# Side-chain changes in a minibinder against a DUF982 protein

The starting design is a 71-residue minibinder modelled with two helices resting against its target, a DUF982 domain-containing protein from Bradyrhizobium.

Target: MMTKRFAIRSDEPITVDTLERCLDCLAILMDQSPQGGEVYLAIFERLESELATAKAKEDMMERARVRAARFMQEHSIKK

Starting design: SSEEEMLAYMANIVNVLFSDIFPDYDVEAEVVEDEDGNPLLRIRITDEDGNSKTYEVYIDGFEDFVRELLQ

The predicted pose of the binder on its target:
């Protein structure tokens, strides 16, 4: 019998918060590893790359929002 | 539980990355319970021909699973 599912489905967008939690989880696994956790290094590096990409997207969207708000304020456009 | 939460993020790691890391395979994971209510990962690996093999991995076995997969 299946219980509650917590994992992200493949068609769902991956957020910065989810990637940060995955990195936290992997860091814990690496720290607790009796073998030193080196098996996880490639996965950790890839997760960091995915996080950087997700953060860059968020920063770009925020910059766009700021430009739009400035334009609307300068031209007296109501939101 | 914290064990169930950890397994959920481990499943997220698999679902986000492993198909890209192992391009000949589609790799999917979910958190399930055994007959006694103990949580574990069910991991399905599907090859290019559509043949699937399923692994059931408790939290203590995940490192060994990853190690074998990377060999």
């Amino acid at each position: 019998m299946m219980t509650k599912r917590f994992a992200i489905r493949s068609d769902e967008p991956i957020t910065v918060d989810t990637l940060e939690r995955c990195l936290d989880c992997l860091a814990i696994l690496m720290d607790q590893s009796p073998q030193g956790g080196e098996v996880y290094l490639a996965i950790f590096e890839r997760l960091e790359s995915e996080l950087a990409t997700a953060k860059a997207k968020e920063d770009m969207m925020e910059r766009a929002r700021v430009r739009a708000a400035r334009f609307m304020q300068e031209h007296s456009i109501k939101k | 539980s914290s064990e169930e939460e950890m397994l959920a993020y481990m499943a997220n790691i698999v679902n986000v990355l492993f198909s890209d890391i192992f391009p000949d395979y589609d790799v999917e994971a979910e958190v399930v319970e055994d007959e006694d209510g103990n949580p574990l990962l069910r991991i399905r690996i599907t090859d290019e021909d559509g043949n699937s093999k399923t692994y059931e991995v408790y939290i203590d076995g995940f490192e060994d699973f990853v190690r074998e997969l990377l060999q």

Binder helix 1 lays M6, Y9, M10 and I13 along the target helix spanning R21 to L29. Binder N12 hydrogen-bonds to the backbone of target I8, and binder D20 forms a salt bridge with target R46. Helix 2 covers target V39 and Y40.

All structures and binding effects here are computed rather than measured, reflecting how a structure prediction model judges the interface. Changes always refer to binder residues.

## Round 1

I13→Y, I21→S and R42→M are expected to reduce affinity sharply, so the start remains the running best. The variant cannot be placed reliably. Tyrosine may crowd the site binder I13 occupies among target C22, L26 and L47, while serine offers little nonpolar surface to target I43.

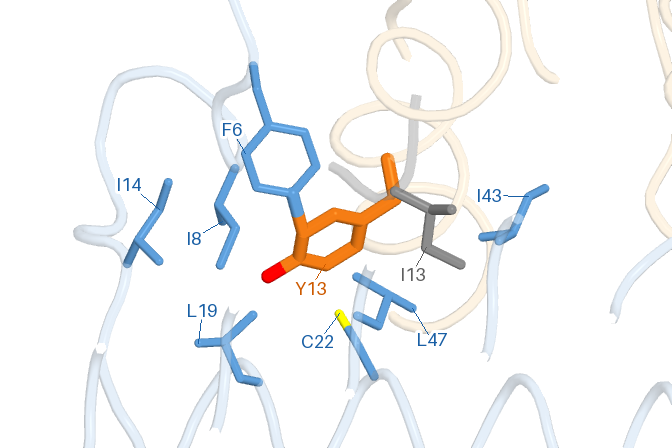
I13→Y, with the old side chain gray, the new one orange, and target residues including C22 and L47 blue. Only one of the repeated predictions is pictured each time, with dashes for its possible hydrogen bonds; the text goes by what most predictions agree on, which may be fewer bonds.

## Round 2

With A8→I, R42→N and V66→P, the design is predicted to bind far worse. No dependable complex emerges. Proline lacks a backbone amide hydrogen and may distort helix 2 where binder V66 meets target Y40.

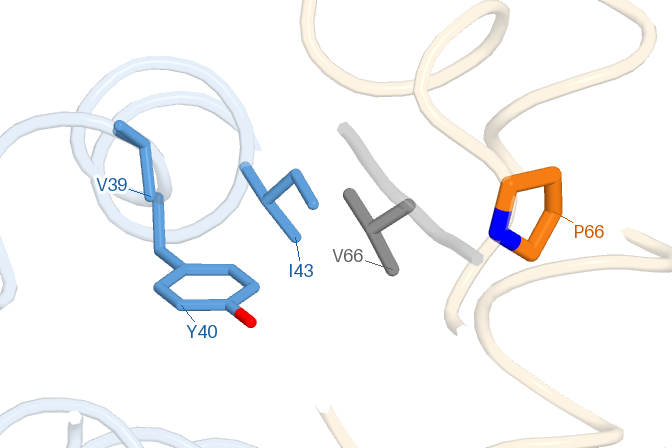
V66→P beside target V39, Y40 and I43.

## Round 3

L17→V, D20→L and V32→I are expected to enhance affinity, and all three enter the running best. The binder shifts, and its V17 keeps target L47 while trading R46 for I43. Binder L20 gives up the salt bridge, lies against target I14 and E50, and hydrogen-bonds to R46 through its backbone. Leucine plausibly suits nonpolar I14 and removes a negative charge near E50, though no change is tested alone. Binder position 32 stays off the interface.

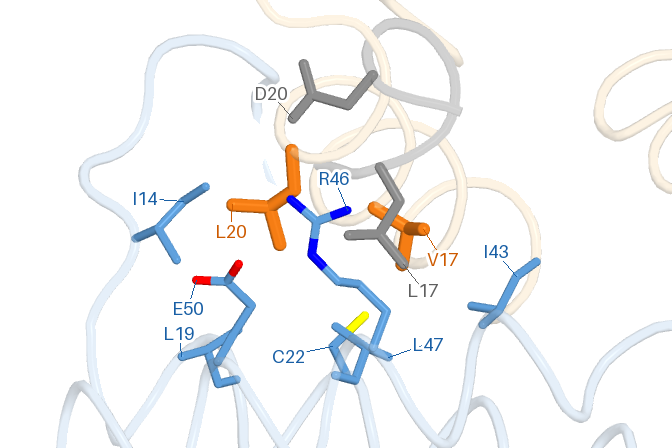
L17→V and D20→L among target I14, I43, R46, L47 and E50.

## Round 4

Y9→Q, V16→A and F18→K are predicted to make binding worse than in the running best. Binder Y9 covers target C25, I28 and L29, whereas glutamine meets R21 and C25. Binder V16 rests on target I8 and C22, whereas alanine only grazes I14 and L47 in the shifted complex. Reduced hydrophobic burial is a likely cost.

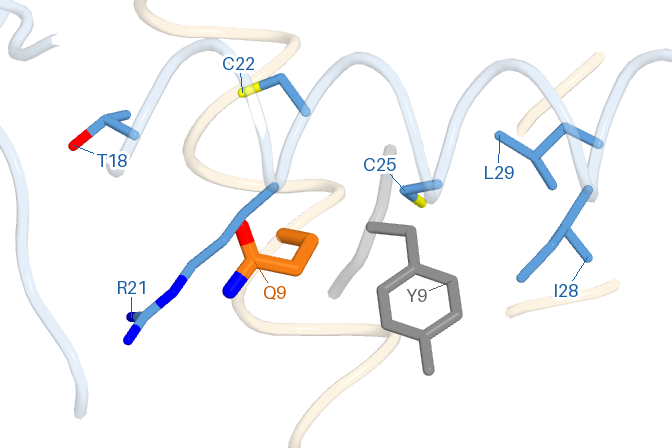
Y9→Q near target R21, C25, I28 and L29.

## Round 5

A large drop in affinity is expected from M10→Y, L20→Y and V66→Q. The binder's placement becomes uncertain. The original side chains meet target L29, I14 and V39 respectively, nonpolar partners that may accommodate bulkier, more polar groups poorly.

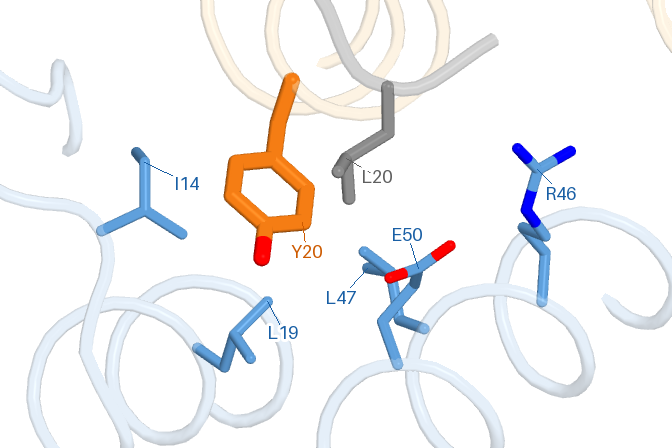
L20→Y near target I14, R46 and E50.

## Round 6

The variant with S19→G, L20→F and V27→I is predicted to bind worse. Binder F20 keeps target I14 and E50 and adds L19, but binder position 27 loses its backbone hydrogen bond to target S10. That loss, or glycine loosening helix 1, may outweigh the added packing.

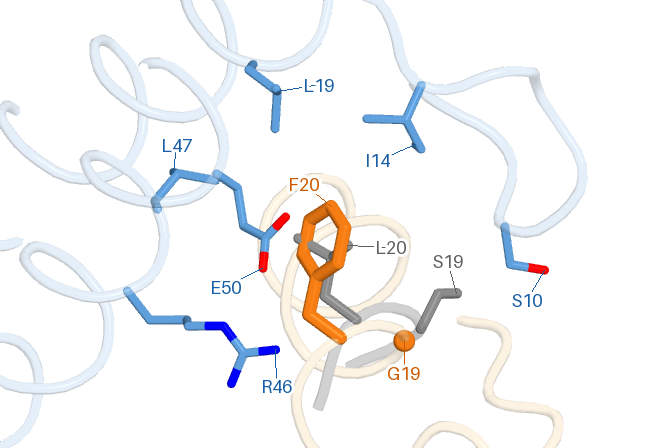
L20→F and S19→G with target S10, I14, L19 and E50.

## Round 7

V16→I, E63→H and V66→L are expected to reduce affinity. Binder I16 retains target I8 and C22. Binder H63 hydrogen-bonds to the backbone of target G36 in place of S33, and binder position 66 moves from target V39 to Y40 and I43. These exchanges do not clearly explain the result.

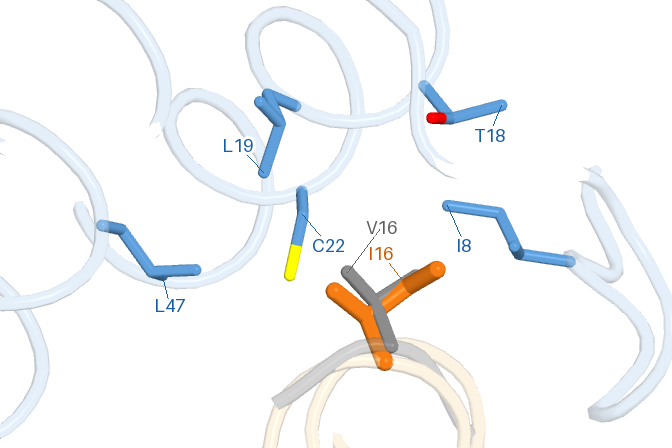
V16→I beside target I8 and C22.

## Round 8

Together, M10→V, I21→D, E28→Y and R67→Y give a design predicted to bind much worse. The binder shifts, and its shorter V10 only brushes target L29. Binder Y67 keeps target V39 but loses arginine's hydrogen bond to Q35. A new salt bridge from binder D21 to target R46 apparently cannot compensate.

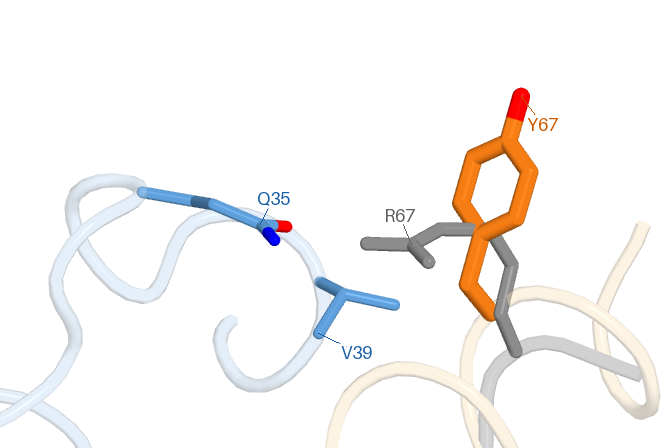
R67→Y beside target Q35 and V39.

## Round 9

A8→L, V27→Y, A29→Y and R67→Y are expected to reduce affinity greatly. Binder Y29 reaches target I8, but the hydrogen bonds from binder positions 27 and 67 to target S10 and Q35 disappear. Binder M6 and Y9 also leave target I28, suggesting that the added bulk unseats helix 1.

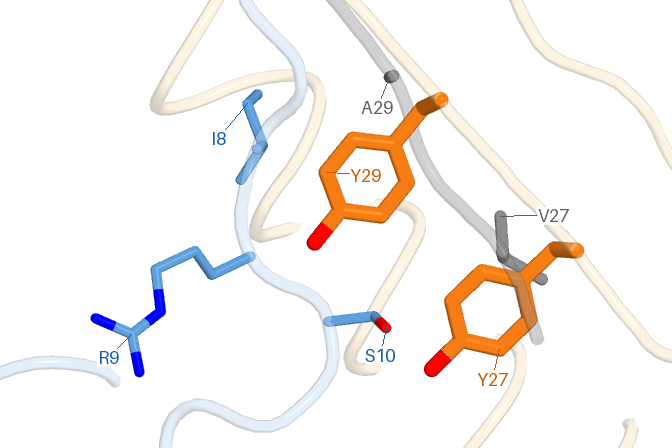
A29→Y and V27→Y along target I8, R9 and S10.

## Round 10

Far worse binding is predicted for M6→V, E28→Q and V66→F. With no trustworthy arrangement to inspect, explanations are tentative. Valine may lack methionine's reach to target I28, L29 and Q32, and phenylalanine may crowd the area around target V39.

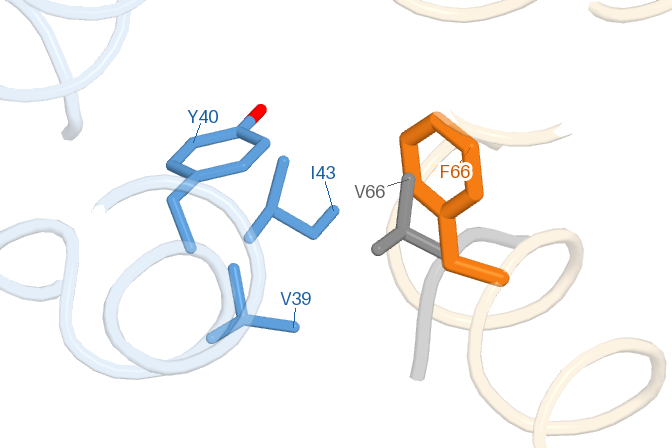
V66→F, laid onto the earlier design's pose, near target V39, Y40 and I43.

## Round 11

A8→S, V17→K, L20→A and A29→S are expected to reduce affinity steeply. The binder finds no reliable position. Lysine would put charge against hydrophobic target I43 and L47, and alanine would cover less of target I14, either of which could be costly.

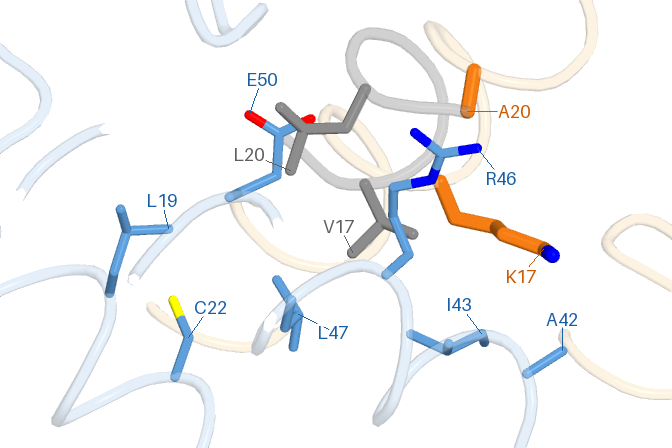
V17→K and L20→A near target I43, L47 and E50.

## Round 12

With A8→W, L20→D, I21→Q and E63→H, the binder is predicted to bind far worse. Its W8 hydrogen-bonds to the backbone of target F6, and its H63 to target S33 and Y40. Binder D20 regains the salt bridge with target R46 but sits close to target E50. Repulsion there may contribute, as may a shift that takes binder M6 off target L29 and Q32.

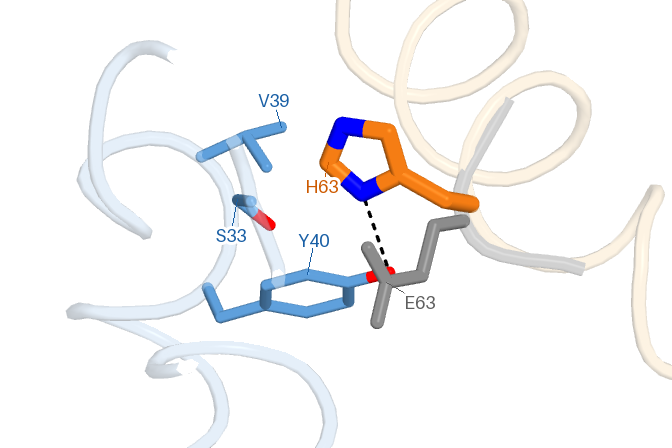
E63→H near target S33, V39 and Y40, with the old binder laid onto the new pose.

## Round 13

N12→L, L20→Y, F62→I and V66→F are expected to reduce affinity substantially. As the binder moves, its position 12 trades target I8 and C25 for C22, and its position 20 trades target I14 and E50 for packing against R46. Binder F66 takes over target Y40 from binder position 62. Uncovering target I14 may matter, but the causes cannot be separated.

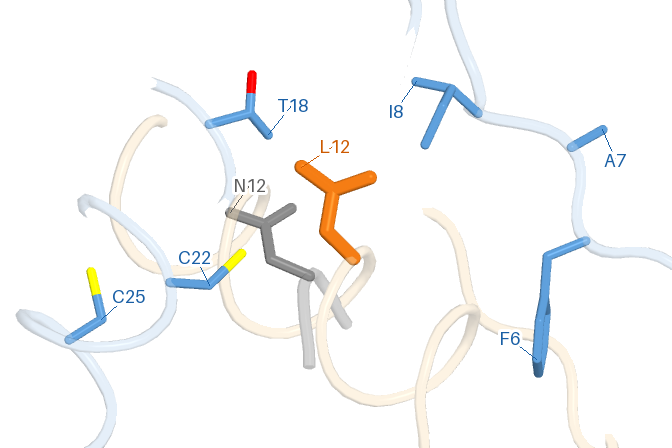
N12→L among target I8, C22 and C25.

## Round 14

The combination A8→L, V16→N, D26→N and A29→K is predicted to bind much worse. Its geometry on the target is unresolved. Of the four original residues, only V16 packs firmly, against target I8 and C22, so polar asparagine there is a reasonable suspect.

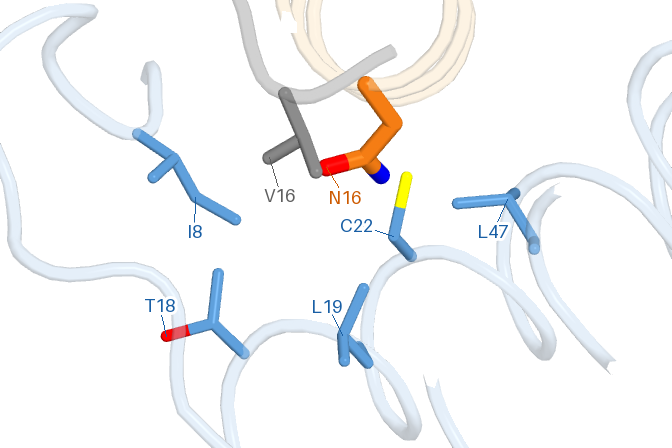
V16→N, laid onto the earlier design's pose, near target I8 and C22.

## Round 15

V16→I, E28→L, A29→F and L70→V are expected to reduce affinity sharply. Binder L28 and F29 gain target A7 and I8, while binder I16 leaves target I8 for I14 and L47. Binder V70 keeps target I43. The gains may be outweighed by binder M6 losing target I28 and Q32, and binder Y9 losing target L29.

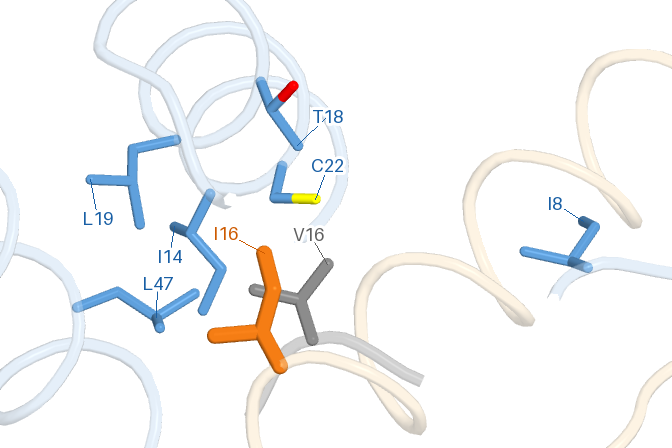
V16→I among target I8, I14, C22 and L47.

## Round 16

With M6→R, N12→E, N15→V and E63→K, the design is predicted to bind better and becomes the running best. Both asparagines give up hydrogen bonds to the backbone of target I8. Binder E12 instead forms a salt bridge with target R21, and binder V15 covers target F6, A7 and I8. Binder R6 keeps target L29 and Q32, while binder K63 hydrogen-bonds to the backbone of target Q35 in place of S33. The binder also shifts. Charge pairing and nonpolar cover of the target strand plausibly help, though neither is isolated.

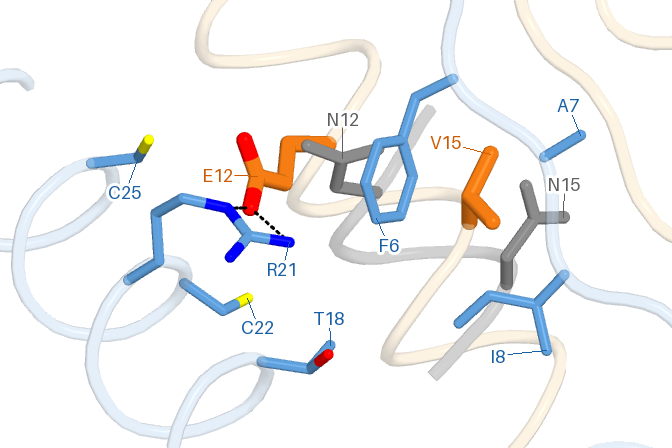
N12→E and N15→V with target F6, A7, I8 and R21.

## What this target wants

The overall best design combines the changes of rounds 3 and 16 and is predicted to bind far better than the start.

Final design: SSEEERLAYMAEIVVVVFSLIFPDYDVEAEVIEDEDGNPLLRIRITDEDGNSKTYEVYIDGFKDFVRELLQ

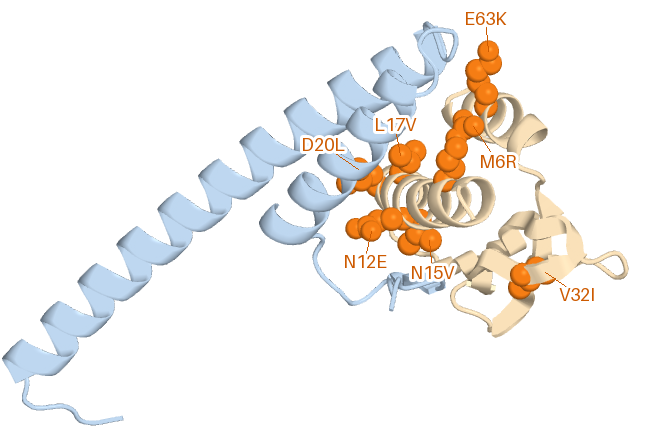
The final complex, with the target pale blue, the binder pale orange and side chains that differ from the start as orange spheres.

The predictions favor a hydrophobic face on helix 1, with binder Y9, M10, I13 and V16 covering the target helix from C22 to L29. Around it, they favor an acid at binder position 12 facing target R21, a compact nonpolar residue at 15 over the target strand, and leucine at 20 beside target I14 and E50.

In the favored complex, binder V27, A29 and V31 pair backbone to backbone with target I8, F6 and K4, and binder E28 forms a salt bridge with target R5. On helix 2, binder F62, V66 and R67 cover target V39, Y40 and I43.

The predictions argue against aromatics at binder positions 13, 20 and 27 to 29, polar side chains at 16 and 17, and the replacements tried for M10, V66 and R67. Every round combines several changes, so these preferences for individual positions remain inferences.